Interviewer: The target is a thioesterase from Rhodothermales: MPEPLYTARLAVRWSDMDELGHVNNAVYQTYFEQARIELFERWAGDGEAWPGAPETGPVLVAVEAQFKKPVVYPATVVVRLTAGEAGRTSLPLDCELTIEGDEGTVYATARTVLVWIDRATGRAVRLPDAIRQRLASG

The starting design is a 75-residue minibinder: SKSKDLAEWNKGNLTAILSLNYDEKSDEEWYQLMISKRLPSGEPQLIFANEVDAKDDKEAKAKALKIALEQFAKQ

Where do they meet?

Designer: The binder's strands lie against the target's strand residues V59, V61 and V115, and against loops carrying R88, T89, R123, A124 and R126. All structures and binding outcomes here are computed predictions, not measurements.

Interviewer: Each candidate modifies the best design so far, the template. What do E28R and E51I do?

Designer: Both binder glutamates form salt bridges with target R88, and E28 also pairs with target R126. Predicted affinity falls sharply, and no reliable pose emerges. Losing both acids while adding a positive charge near arginines probably contributes.

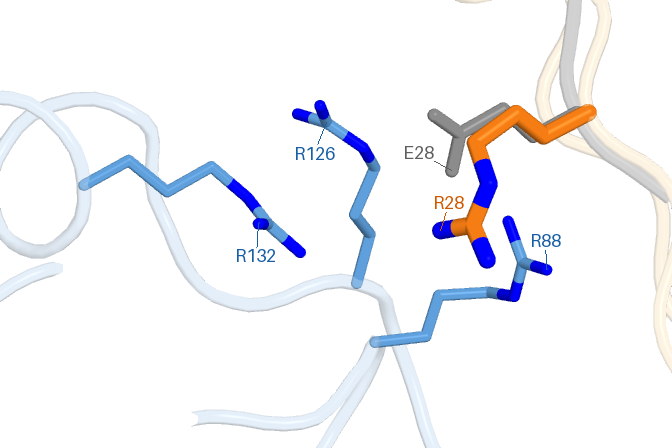
E28R is overlaid on the earlier pose near target R88, R126 and R132, with the old side chain gray, the new orange and target residues blue. The close-ups each come from a single predicted structure, whose polar contacts are dashed; the text follows the consensus of the predictions, so the two can differ.

Interviewer: And the swap M34Q?

Designer: M34, on the binder's third strand, rests against target A124. The modelled interaction gets stronger, making this the template. Glutamine hydrogen-bonds to the target backbone at G122 and A124 and touches R123. It may fit this loop better, though other contacts shift too: binder I17 reaches target R123, while binder N21 loses its bond to target A124.

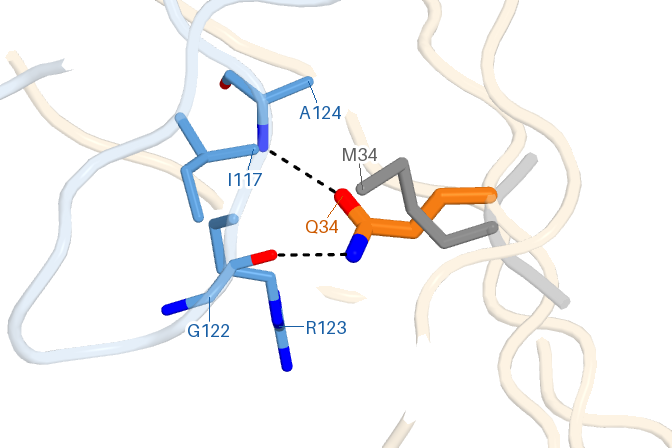
M34Q is shown with target I117, G122, R123 and A124.

Interviewer: What about I17W, E28Y and E51W?

Designer: I17 touches target R123, and the glutamates hold their salt bridges. Predicted affinity falls. The binder adopts a different pose, with its Y28 against target L20 and H22, its W51 near target N25 and F67, and its W17 without a steady partner. The aromatic contacts apparently cannot replace the original arrangement.

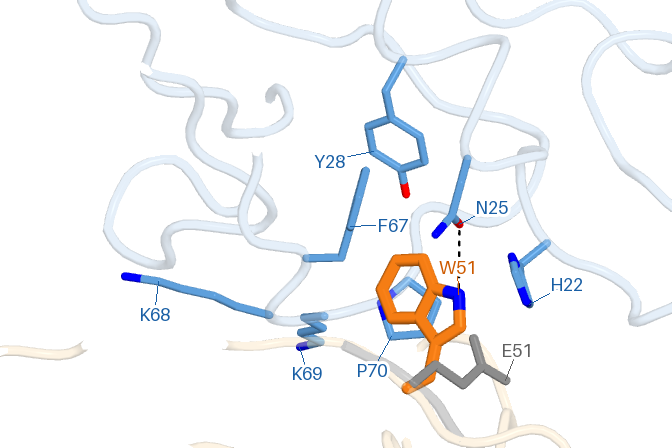
E51W appears near target H22, N25, Y28 and F67, with the old binder overlaid on the new pose.

Interviewer: How does K55D fare?

Designer: K55 sits in a binder loop without lasting target contact. Predicted affinity is essentially unchanged, so the template stays. Aspartate finds no partner either, which probably explains why reversing the charge matters little.

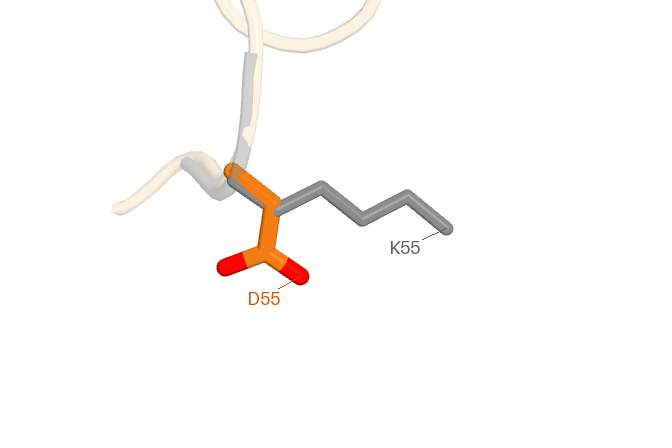
K55D is shown with no target residue close enough to draw.

Interviewer: What happens with E28I alone?

Designer: E28 bridges target R88 and R126. This candidate is expected to be a much weaker binder. Isoleucine only grazes those arginines, and new hydrogen bonds from binder S3 and E51 do not compensate. The isolated swap suggests that a negative charge matters here.

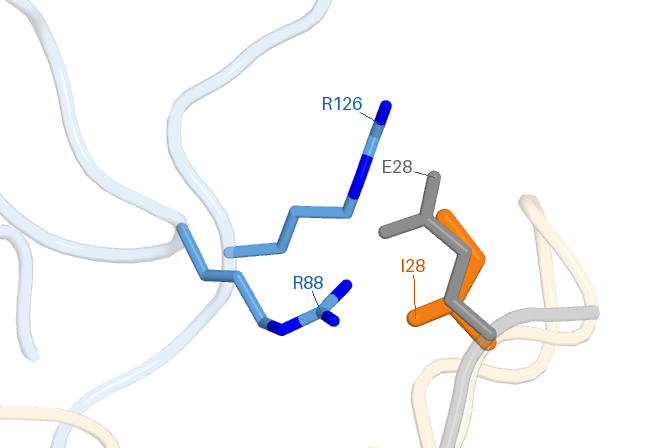
E28I is shown beside target R88 and R126.

Interviewer: And W30M with I47V?

Designer: W30 lies against target R88, T89 and R126, while I47 just brushes target V61. The modelled interaction gets far weaker, with no dependable placement. Methionine may lack the broad surface that tryptophan offers the arginines, but the two swaps cannot be separated.

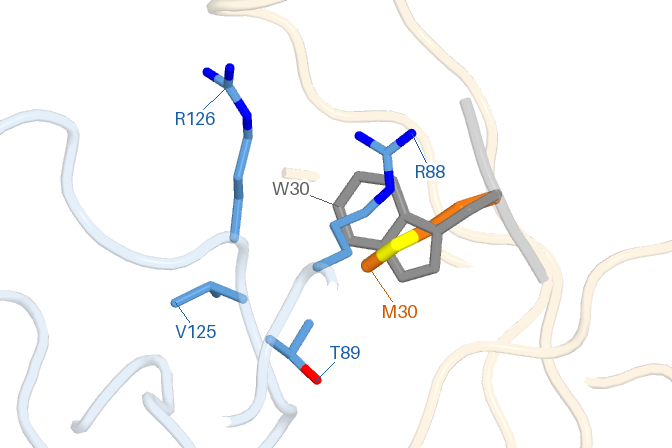
W30M is shown with target R88, T89, V125 and R126.

Interviewer: What about pairing E28I with I47M?

Designer: These replace the acid between target R88 and R126 and the light contact with target V61. Predicted affinity falls steeply. Binder I28 rests on target R88, while binder M47 remains marginal. Nonpolar contact seems a poor substitute for the salt bridges.

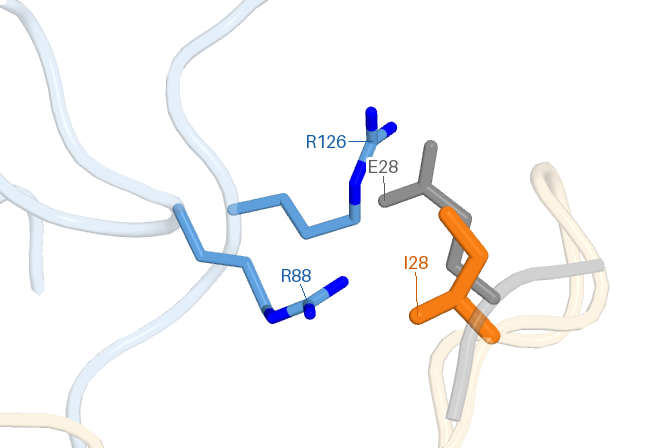
This candidate's E28I appears with target R88 and R126.

Interviewer: How about E28A and Q32R?

Designer: E28 pairs with the same arginines, and Q32 sits against target A124. A much weaker binder is expected, and its pose is uncertain. Alanine removes the acid while arginine adds positive charge facing a positive site, so either could hurt.

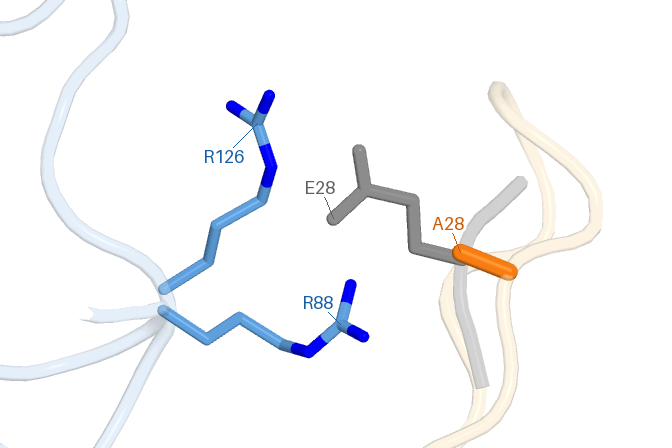
E28A is overlaid on the earlier pose beside target R88 and R126.

Interviewer: What comes of S3E, N21D and Q34Y?

Designer: S3 grazes target R123, N21 grazes target A124, and Q34 bonds to that loop's backbone. Predicted affinity falls a long way. Binder E3, D21 and Y34 all contact target R123, with D21 forming a salt bridge. However, the bond to target G122 disappears, as does packing by binder I17, S26 and E28. Those losses may outweigh the gains.

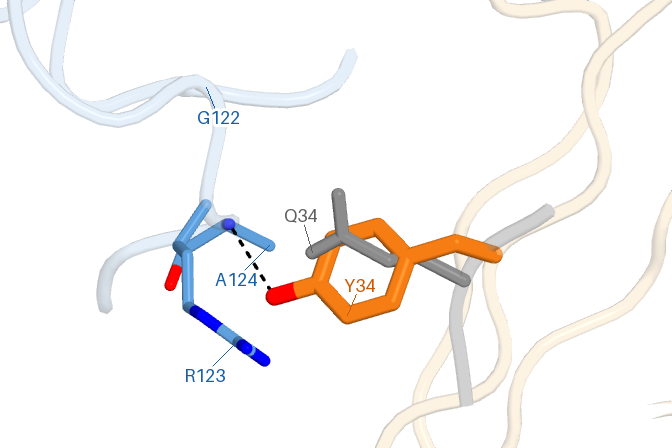
Q34Y is shown with target G122, R123 and A124.

Interviewer: And I17M, A49I and E51Q?

Designer: The original residues meet target R123, V115 and R88, respectively. The modelled interaction becomes much weaker, leaving no trustworthy pose. Isoleucine might crowd the space alanine fills, and glutamine cannot form a salt bridge, but no swap can be singled out.

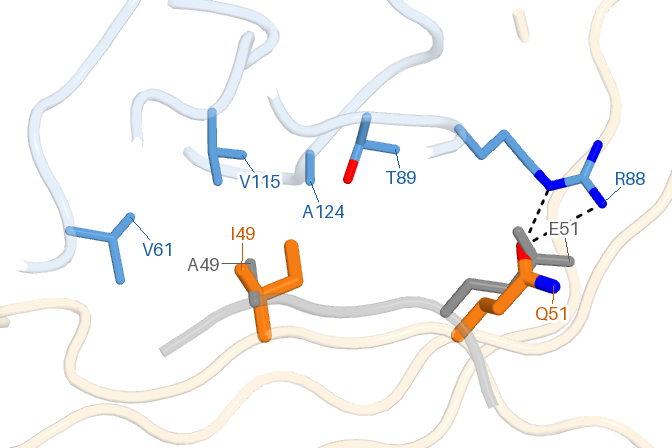
A49I and E51Q appear with target V61, R88, T89, V115 and A124.

Interviewer: What do Q32Y and Q34H do?

Designer: Both glutamines contact the target loop around A124. Predicted affinity falls heavily, and the binder cannot be placed reliably. Two rigid rings may fit poorly where flexible side chains lay.

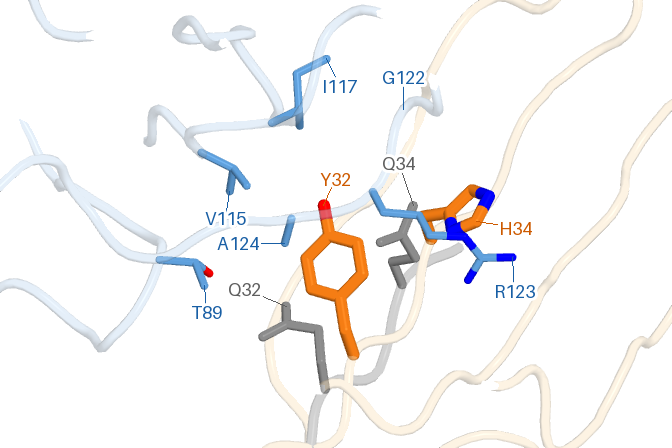
Q32Y and Q34H are shown near target T89, G122, R123 and A124.

Interviewer: How about Q34L with I47M?

Designer: Q34 bonds to target G122 and A124, and I47 skims target V61. The candidate is expected to bind about as well, and the template stays. Leucine loses the hydrogen bonds but keeps contact with target R123, methionine stays peripheral, and binder S3 and L46 gain packing. Those hydrogen bonds therefore appear replaceable.

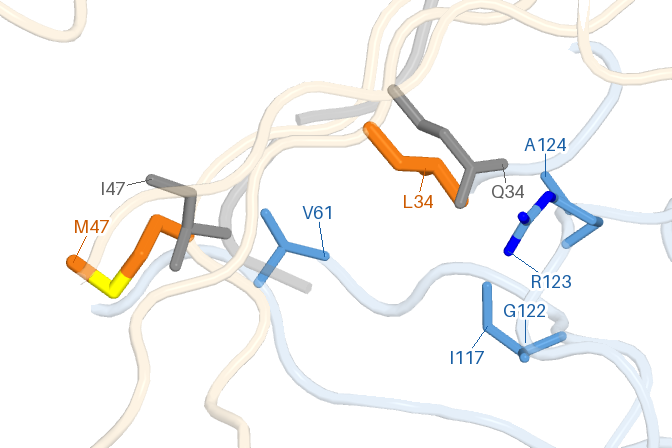
Q34L and I47M appear with target V61, I117, G122, R123 and A124.

Interviewer: What about N21S, K25N and E43K?

Designer: N21 lightly touches target A124, and the others have no steady partner. Predicted affinity rises, and all three swaps enter the template. None of the new residues holds a target contact. Binder S3 gains a hydrogen bond to target R123, but the contacts do not clearly explain the result.

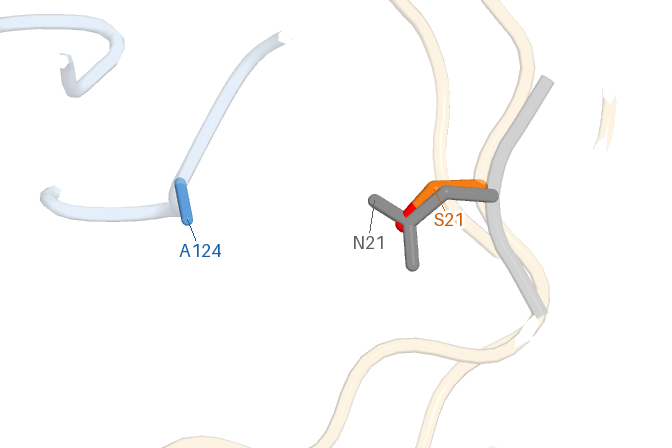
N21S is shown near target A124.

Interviewer: And K4E?

Designer: K4, on the binder's first strand, makes no persistent target contact. The modelled interaction holds about level, and the swap is not kept. Glutamate is also unpaired, suggesting that extra negative charge alone offers little.

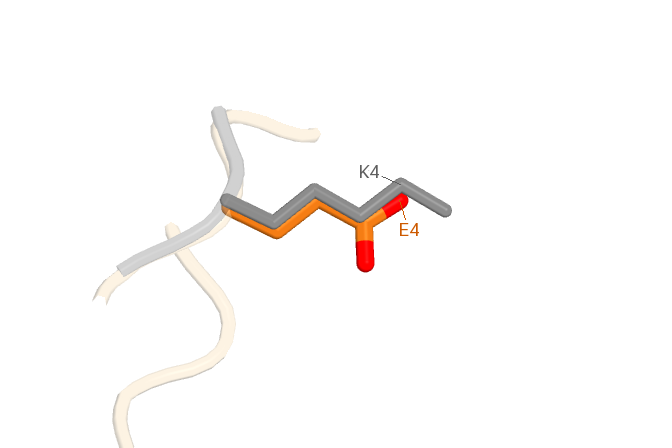
K4E is shown without any target residue in drawing range.

Interviewer: What happens with K2I and W9F?

Designer: Neither original residue steadily engages the target. Predicted affinity barely moves, so the template stands. The replacements are likewise unengaged. Binder Q32 gains a hydrogen bond to target T89, perhaps offsetting contacts lost by binder I17 and S26.

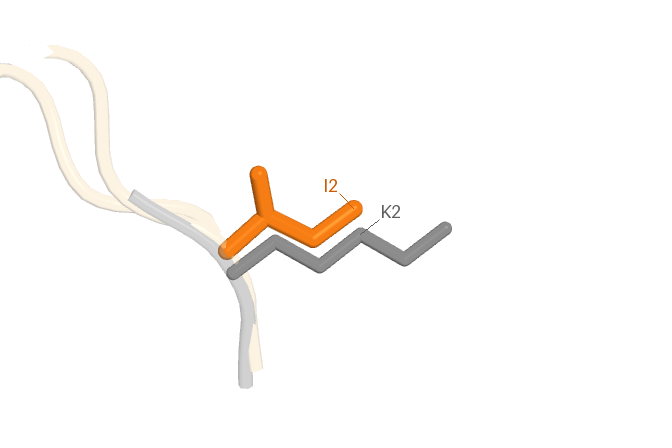
K2I appears with no target residue near enough to draw.

Interviewer: How do D5V, Q32H and Q34A fare?

Designer: D5 forms a salt bridge with target R123, and the glutamines meet the same loop. This is expected to be a far weaker binder, with no convincing pose. Disturbing several contacts with one loop is a plausible cause.

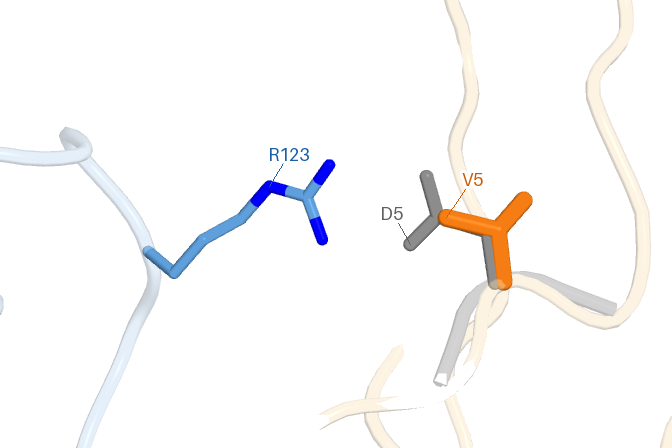
D5V is overlaid on the earlier pose beside target R123.

Interviewer: And S19A with N50K?

Designer: S19 brushes target R123, while N50 has no stable target contact. The modelled interaction gets stronger, and both swaps are kept. Alanine still only grazes that arginine and lysine finds no partner, so the contacts leave the gain unexplained.

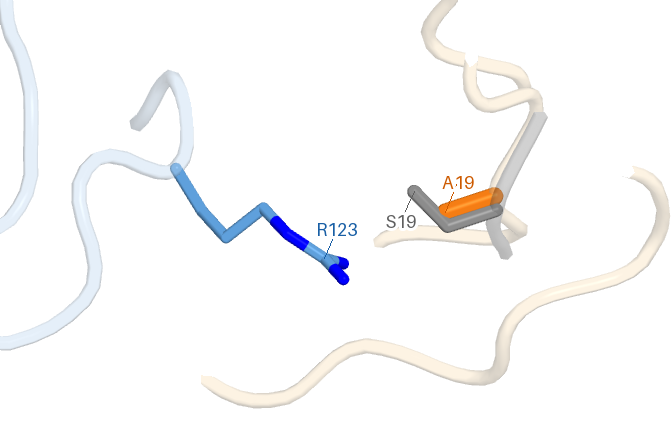
S19A is shown beside target R123.

Interviewer: Which design comes out best overall?

Designer: The one carrying S19A, N21S, K25N, M34Q, E43K and N50K: SKSKDLAEWNKGNLTAILALSYDENSDEEWYQLQISKRLPSGKPQLIFAKEVDAKDDKEAKAKALKIALEQFAKQ

Its predicted affinity is far above the starting design's, and its interface is modelled with confidence.

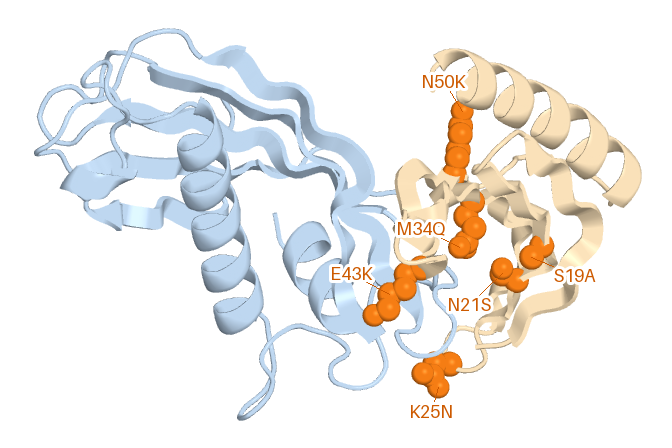
The final complex shows the target in pale blue and the binder in pale orange, with side chains that differ from the start as orange spheres.

Interviewer: What does this target want from a binder?

Designer: The predictions favor well-placed acids: binder E28 between target R88 and R126, binder E51 at target R88, and binder D5 at target R123. Of these, only E28 is changed in isolation. They also favor keeping the binder's broad W30 against target R88, T89 and R126, and its nonpolar L46 and small A49 on the target's valine patch. Along the target loop from G122 to A124, glutamines suit binder positions 32 and 34, with leucine apparently tolerated at 34.

Above all, the predictions argue against removing the acid at binder position 28. With less certainty, because those swaps come in groups, they also discourage rings at 32 and 34, arginine at 32, added bulk at 49, and replacing the binder's D5, W30 or E51.